# Designing a minibinder for a cyclic nucleotide-binding domain-containing protein

Target, a cyclic nucleotide-binding domain-containing protein: MNKLKKKYMISHSLPDISEAEKVKILKTFSIFKDATEEKEILDFAKKVRQTLIPPMEIFVEEDRDENQAFFVYKGAVSIFRTTSEGEIINIDILGAPELVGEMGIVDSKPSPANVMAIEETHALVLSKKDFEDLIRKHPNTALRFIKVFADRIRHFDIFLEELLSKNLYERTWHILQYVSQYFPDNEIALSQEELADLFWGTRSRVTEVLNKLQDEGKIKIGRRKVKLL

Starting binder: MKTKEEKEFEELKKELRELIAKLPDEGLPQLKAVAYYSIDQAEAAMELAKDNPEAEKYIKSALKSLKIFIKFLEELQK

In silico complex, binder last:
Amino acid sequence: MNKLKKKYMISHSLPDISEAEKVKILKTFSIFKDATEEKEILDFAKKVRQTLIPPMEIFVEEDRDENQAFFVYKGAVSIFRTTSEGEIINIDILGAPELVGEMGIVDSKPSPANVMAIEETHALVLSKKDFEDLIRKHPNTALRFIKVFADRIRHFDIFLEELLSKNLYERTWHILQYVSQYFPDNEIALSQEELADLFWGTRSRVTEVLNKLQDEGKIKIGRRKVKLL
Amino acid sequence: MKTKEEKEFEELKKELRELIAKLPDEGLPQLKAVAYYSIDQAEAAMELAKDNPEAEKYIKSALKSLKIFIKFLEELQK
């Protein structure tokens, strides 16, 4: 744990970007898309620091207190939990722009899930203290965060509908298309095991479906990757 | 003092957890994880909403989605 945090904080030195560029980045996030007050976005830009997160690094850890929120503006992340036996249970895959790490600093409870970069990921980082100060100064920002949480819950309605209405082949193909949009060149940098949870099927059934999709020329299966053609 | 939405959330949370507990231990770990994650996001939203009366529409939307989750789990167990 501490080794990863130290490596993450120390080894990922990027040249800091201008305040103007930070403003441009922040405007891509849903919490600021309809903001008419440049002052609010500027106050956030003054407090965030950019950072780089290497592939396969966990930068938000479940059941740990969070001190930082991350405005992920390039790359993609996996949200997951682990079982007591150490098995990974994938909850979602999200691409930039996406806000992560904020739930624990909002409710002062341990983080509900792990967040791992699944490719090289760039983020603007905001401390818990600065988040709290900014919310006090700009109360409408809190309302926008509430909308983000509500929208994330609604996002899972899609997966529930898939379970009721589609067979495994159709679900797998649909979810691959959805997930691939977050990866360069439609090449999903995840193994078949890592993907199987998202398709709500057994590994053997998912493997059969992926092989069928490859035989049909819709995908190409590689080591720890699946590319949509 | 709890609002109407806060009371409704507590009831939905209890019902959802009871339905999840009836699921077999194997075969649906992602469904359980997503359900718990959705509850946690709703809790974060409720915390922020304490001082935000304009949040009511977003809270109602979140609670509607939790009800959909409950209906799904009920159908799955038939």
């Amino acid at each position: 744990m501490n080794k990863l945090k130290k490596k993450y904080m120390i080894s990922h030195s990027l040249p800091d970007i201008s305040e103007a560029e930070k403003v441009k980045i922040l405007k891509t996030f849903s919490i600021f898309k309809d903001a008419t007050e440049e002052k609010e976005i500027l106050d956030f830009a003054k407090k965030v620091r950019q950072t780089l997160i290497p592939p396969m690094e966990i930068f938000v850890e479940e059941d740990r207190d969070e001190n930082q929120a991350f405005f992920v503006y390039k790359g993609a992340v996996s949200i997951f939990r682990t079982t007591s036996e150490g098995e990974i249970i994938n909850i979602d895959i999200l691409g930039a722009p996406e806000l992560v790490g904020e739930m624990g600093i909002v409710d002062s409870k341990p983080s509900p899930a792990n967040v791992m970069a699944i490719e090289e990921t760039h983020a603007l980082v905001l401390s818990k203290k600065d988040f709290e100060d900014l919310i006090r100064k700009h109360p409408n920002t809190a309302l926008r965060f509430i909308k983000v949480f509500a929208d994330r819950i609604r996002h899972f309605d899609i997966f529930l509908e898939e379970l009721l209405s589609k067979n495994l082949y159709e679900r797998t193909w649909h979810i691959l298309q959805y997930v691939s949009q977050y990866f360069p060149d439609n090449e999903i940098a995840l193994s078949q095991e890592e993907l199987a949870d998202l398709f709500w099927g057994t590994r053997s059934r998912v493997t059969e479906v992926l092989n069928k999709l490859q035989d049909e020329g819709k995908i190409k299966i590689g080591r720890r990757k699946v590319k949509l053609l | 003092m709890k609002t109407k939405e806060e009371k409704e959330f507590e009831e939905l949370k209890k019902e959802l957890r009871e339905l999840i507990a009836k699921l077999p231990d194997e075969g649906l770990p992602q469904l359980k994880a997503v359900a718990y994650y959705s509850i946690d996001q709703a809790e974060a939203a409720m915390e922020l909403a304490k001082d935000n009366p304009e949040a009511e529409k977003y809270i109602k939307s979140a609670l509607k989605s939790l009800k959909i989750f409950i209906k799904f789990l009920e159908e799955l167990q038939k």

All structures and binding outcomes here came from computational prediction, and none was measured in an experiment.

## 1. S38I

With S38I, in its second helix, the binder was predicted to bind worse than the starting design. Serine had rested against the target's I153, and isoleucine reached F156 as well. However, binder Q30 lost its hydrogen bond to the backbone of target N90, and binder A62 left target A150. The branched side chain may have nudged the binder out of place. The starting design remained the current lead.

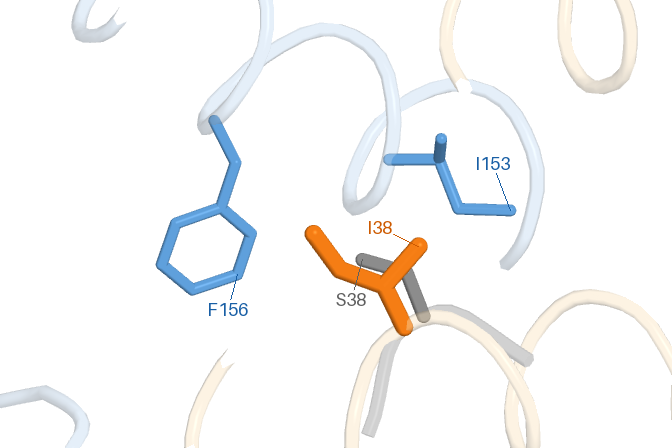
S38I near target I153 and F156, with the old side chain gray, the new one orange and target residues blue. Only one of the repeated predictions is pictured each time, with dashes for its possible hydrogen bonds; the text follows the consensus of the predictions, so the two can differ.

## 2. Q30E, L31P and Y37F

Together, Q30E, L31P and Y37F were predicted to bind far worse and were dropped. In the current lead, Q30 hydrogen-bonded to target N90 and W200, L31 leaned on W200, and Y37 sat among target I79, I91, M103, P112, A113 and F156. The variant could not be placed reliably on the target, so no single change could be blamed.

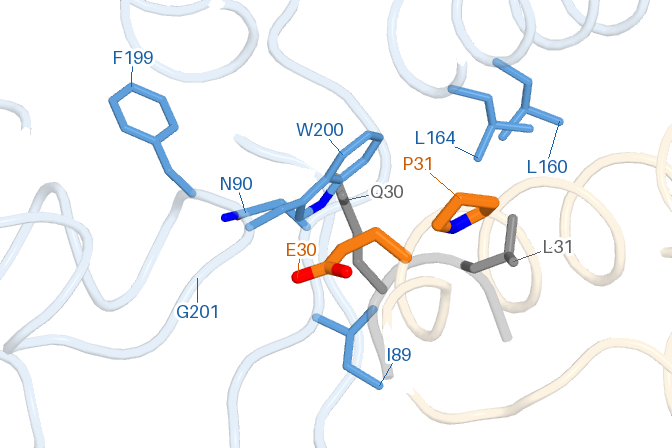
Q30E and L31P, with target residues including I89, N90, F199 and W200.

## 3. L31I, A45S and F72Y

The design carrying L31I, A45S and F72Y was predicted to bind far worse and was set aside. The original residues had all met hydrophobic partners on the target: L31 touched W200, A45 touched F149, and F72, in the third helix, covered L160, L163 and L164. Adding hydroxyl groups against such surfaces may have been costly, but the variant's position was too uncertain to tell.

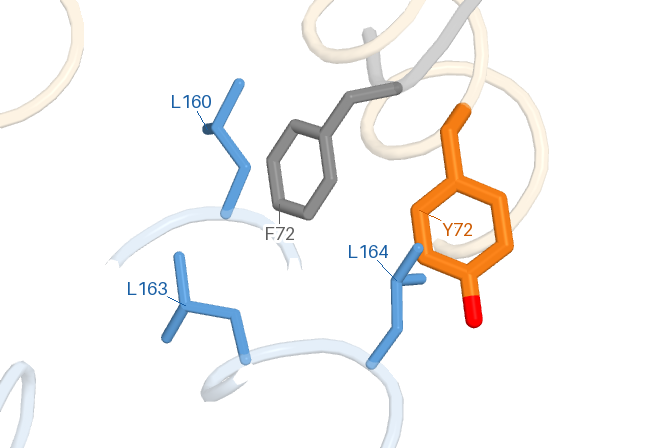
F72Y near target L160, L163 and L164, with the variant laid onto the earlier design's pose.

## 4. Q30R, A49M and A55E

Combining Q30R, A49M and A55E left the binder predicted to bind far worse, and the current lead stayed. Besides replacing the hydrogen-bonding Q30, this enlarged A49, which had grazed target I146, and charged A55, which had sat directly against it. Glutamate would be an awkward neighbor for that isoleucine, though no dependable model of the complex emerged to check this.

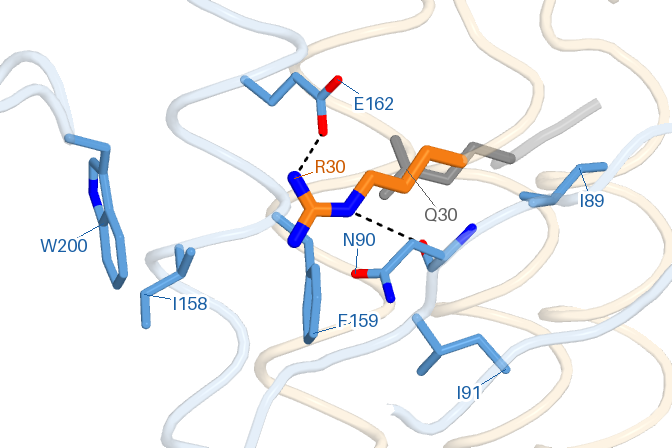
Q30R, with target residues including N90, F159, E162 and W200.

## 5. A33G, Y37W and N52V

After A33G, Y37W and N52V, the design was predicted to bind worse and was not kept. Tryptophan preserved the tyrosine's partners, and valine in the binder's loop settled against target L143 and I146, which asparagine had only brushed. Glycine, however, gave up most of alanine's contact with target I91, and binder Q30 lost its bond to target N90. Glycine's tendency to loosen helices may have contributed.

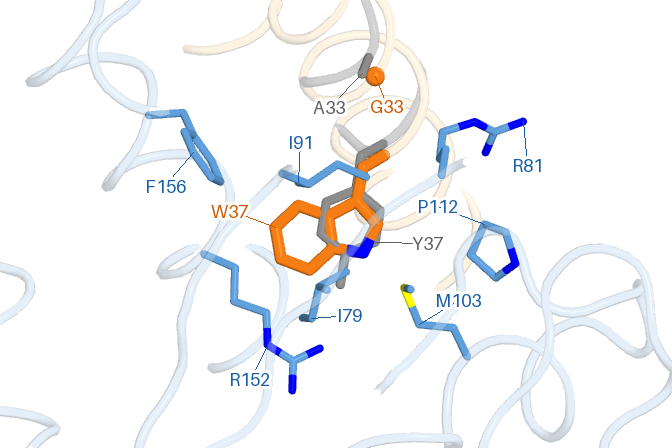
Y37W and A33G, with target residues including I79, I91, M103, P112 and F156.

## 6. P29R

The P29R design was predicted to bind better and became the current lead. Proline, near the beginning of the binder's second helix, had rested on I89 in a target strand. Arginine kept that contact and added a salt bridge to target E87. Its long side chain probably suited the site by offering a hydrocarbon stem to the isoleucine and a positive tip to the glutamate.

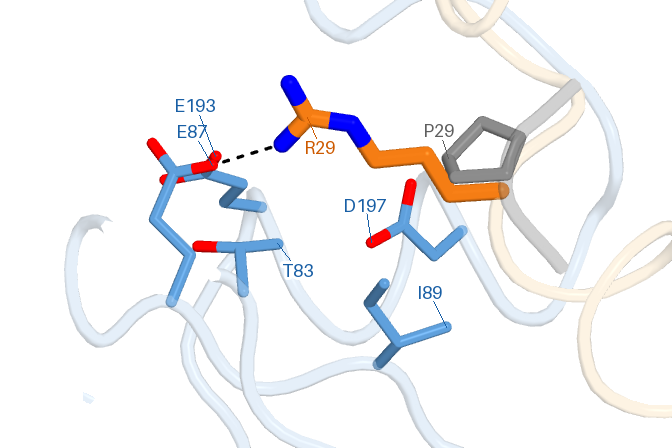
P29R, with target residues including E87, I89 and D197.

## 7. Q30G, L31P and F72Q

With Q30G, L31P and F72Q, the design was predicted to bind about as well as the current lead, which was retained. Glycine lost glutamine's bond to target N90, glutamine at 72 largely let go of target L160 and L164, and proline stayed against target W200. Meanwhile, binder R29 gained a hydrogen bond to the backbone of target I88 and a salt bridge to D197, perhaps offsetting the losses. Neither Q30 nor F72 appeared indispensable.

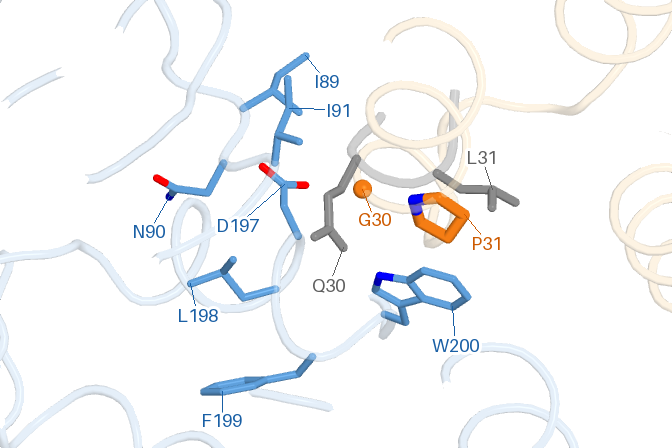
Q30G and L31P, with target residues including N90, D197 and W200.

## 8. Y37D

On its own, Y37D produced a design predicted to bind far worse, and it was discarded. Tyrosine had filled the largely hydrophobic pocket formed by target I79, I91, M103, P112, A113 and F156. With aspartate, the binder found no convincing placement. A short, charged side chain would probably leave the pocket unfilled and be costly to bury.

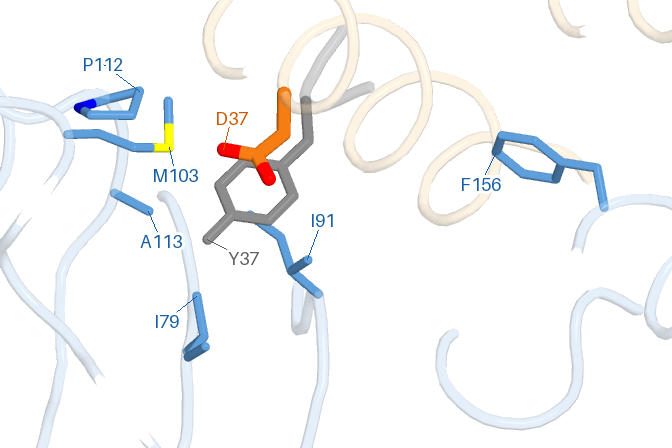
Y37D among target I79, I91, M103, P112, A113 and F156.

## 9. L31P, Q41L and N52Y

Made together, L31P, Q41L and N52Y were predicted to bind better, and all three joined R29 in the current lead. Leucine at 41 kept glutamine's contacts with target M103, R152 and I153 and added F156, a plausible match for this mostly hydrophobic patch. Tyrosine at 52 lay against target P139 and A142, which asparagine had only skimmed. Proline at 31 met target L164 instead of W200, and binder L76 also reached L164. How the credit divided among the changes remained unknown.

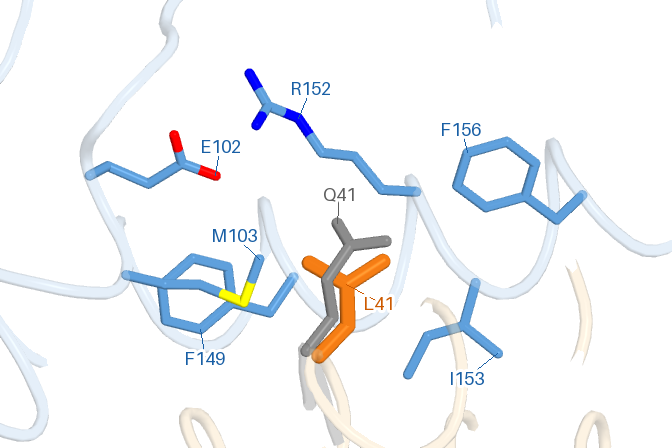
Q41L, with target residues including M103, R152, I153 and F156.

## 10. Y37Q, D40F and L66M

The combination of Y37Q, D40F and L66M was predicted to bind far worse and was rejected. Glutamine retained only target F156 from the tyrosine's pocket. Phenylalanine at 40 touched target P112, just as aspartate had, while position 66 remained peripheral. Given the Y37D result, the vacated pocket was the likeliest cause.

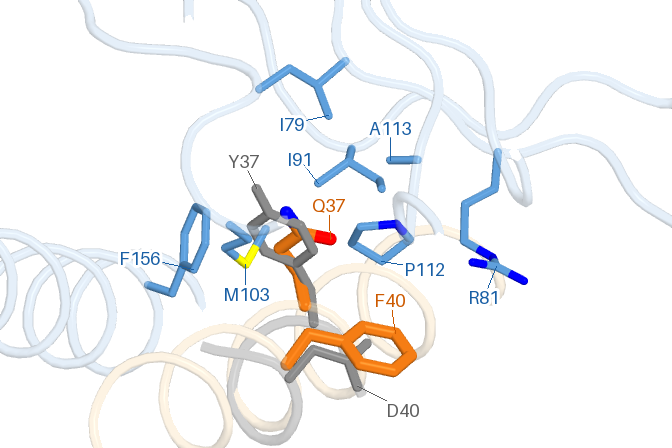
Y37Q and D40F, with target residues including I79, I91, P112 and F156.

## 11. Q30T, I59Y and S65Y

A design with Q30T, I59Y and S65Y was predicted to bind far worse, leaving the current lead in place. Threonine kept glutamine's backbone hydrogen bond to target N90 but lost the one to F199. Tyrosine at 59 found no lasting partner. At 65, serine had touched target I153 and hydrogen-bonded to D157, whereas tyrosine turned to R154, and binder F69 also left D157. The large ring may have fitted poorly between the helices.

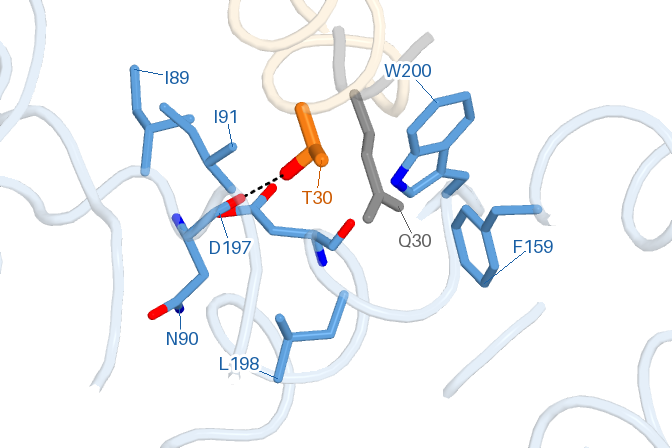
Q30T, with target residues including N90, F159 and W200.

## 12. I68M

I68M was predicted to bind neither better nor worse, and it was not adopted. Methionine lay against target D157 as isoleucine had, and binder S65 made additional contact with the same residue. Exchanging one nonpolar side chain for another beside an aspartate apparently offered little.

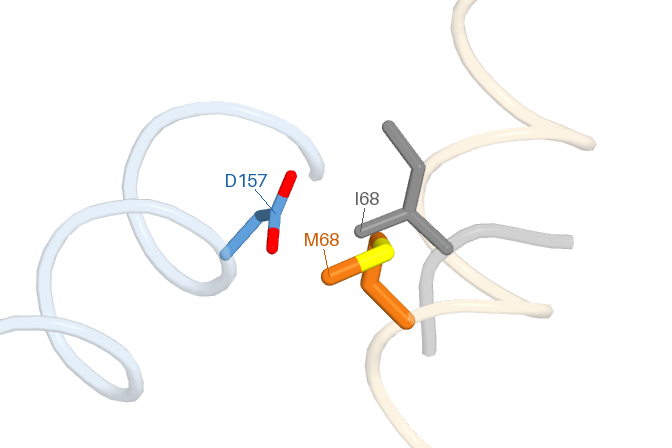
I68M beside target D157.

## 13. L41K

Changing L41 to lysine (L41K) gave a design predicted to bind far worse, so leucine stayed. Lysine formed a salt bridge with target E102 and reached F149, but it lost leucine's contacts with I153 and F156 and brought its positive charge close to target R152. Repulsion and lost hydrophobic contact probably outweighed the new ion pair.

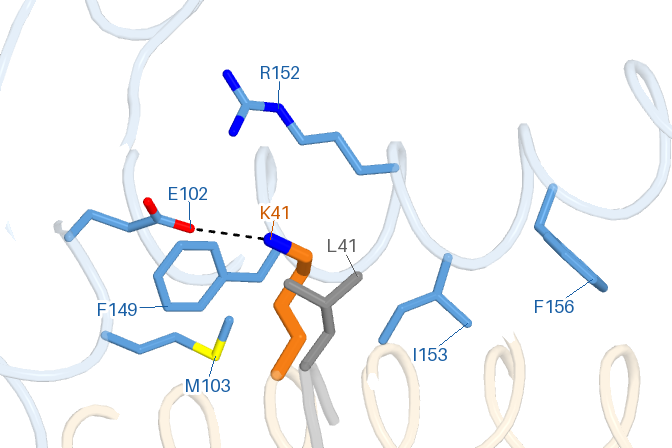
L41K, with target residues including E102, R152, I153 and F156.

## 14. I59L

With I59L in the third helix, the binder was predicted to bind worse, and isoleucine was retained. Both side chains made only glancing contact with target I146, so the interface did not explain the difference.

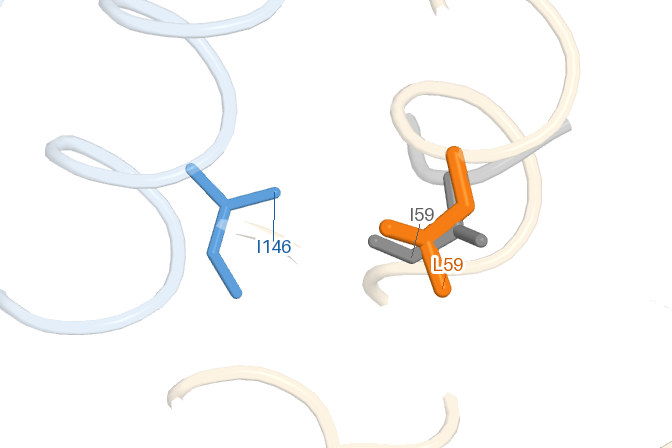
I59L near target I146.

## 15. Q30L, A44L and L48I

Q30L, A44L and L48I, applied together, were predicted to bind far worse and went no further. Q30 had hydrogen-bonded to the target backbone, A44 had nestled against target M103 and F149, and L48 had met target V106, A142 and I146. Leucine may have crowded the alanine's space, but the variant's placement was too doubtful to separate the effects.

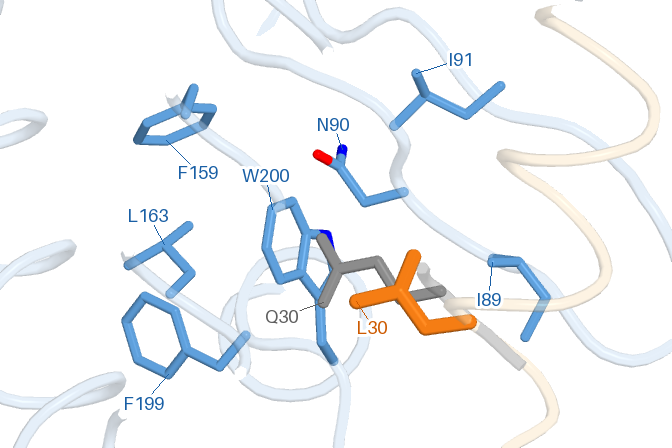
Q30L, with target residues including N90, L163 and F199.

## 16. F69Y

The F69Y design was predicted to bind far worse, and phenylalanine stayed. Its ring had rested against target F156, D157 and L160, whereas tyrosine touched E161 instead. Other contacts along the binder's third helix rearranged too, with E54 leaving target L143 and S65 leaving target I153. The added hydroxyl probably did not fit the original site and shifted the helix.

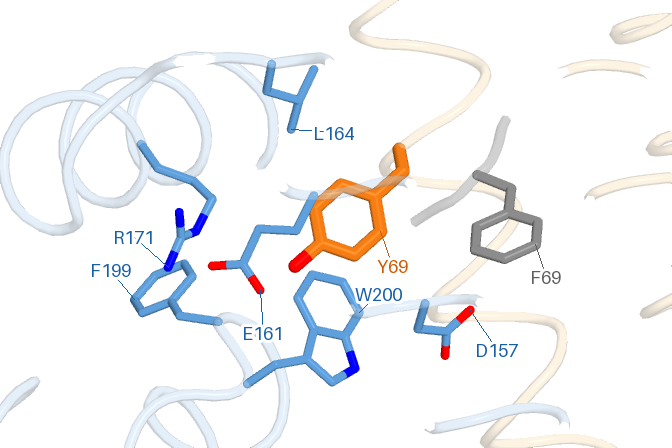
F69Y, with the old binder laid onto the new pose and target residues including D157, E161 and L164.

## The final design and what the target wants

Design 9 was the best overall, carrying P29R, L31P, Q41L and N52Y. It was predicted to bind far better than the starting design, with a confidently modelled interface.

Final binder: MKTKEEKEFEELKKELRELIAKLPDEGLRQPKAVAYYSIDLAEAAMELAKDYPEAEKYIKSALKSLKIFIKFLEELQK

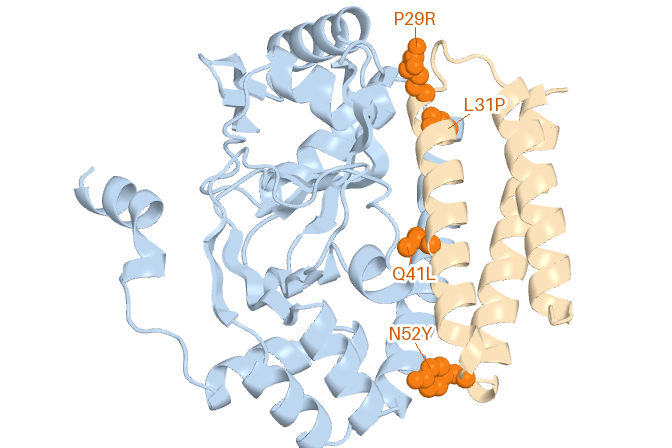
The whole final complex, with the target pale blue, the binder pale orange and side chains that differ from the start as orange spheres.

The predictions favored a hydrophobic core contributed by the binder's second and third helices. Single changes gave the clearest evidence for an aromatic residue at 37, preferably tyrosine, in the pocket around target I91 and P112; an uncharged residue such as leucine at 41, against target M103, I153 and F156; and phenylalanine at 69, against target F156 and L160.

At the edge, they favored arginine at 29 beside target I89, although its salt bridge to E87 was absent from the final model. Proline at 31 and tyrosine at 52 were supported only in combination with Q41L. Glutamine at 30 supplied hydrogen bonds but appeared replaceable in one combination, and position 68 accepted isoleucine or methionine.

The predictions argued against aspartate at 37, lysine at 41, tyrosine at 69, isoleucine at 38 and leucine at 59. Small residues at 44, 45, 55 and 65 seemed the safer choice, though these were never changed alone.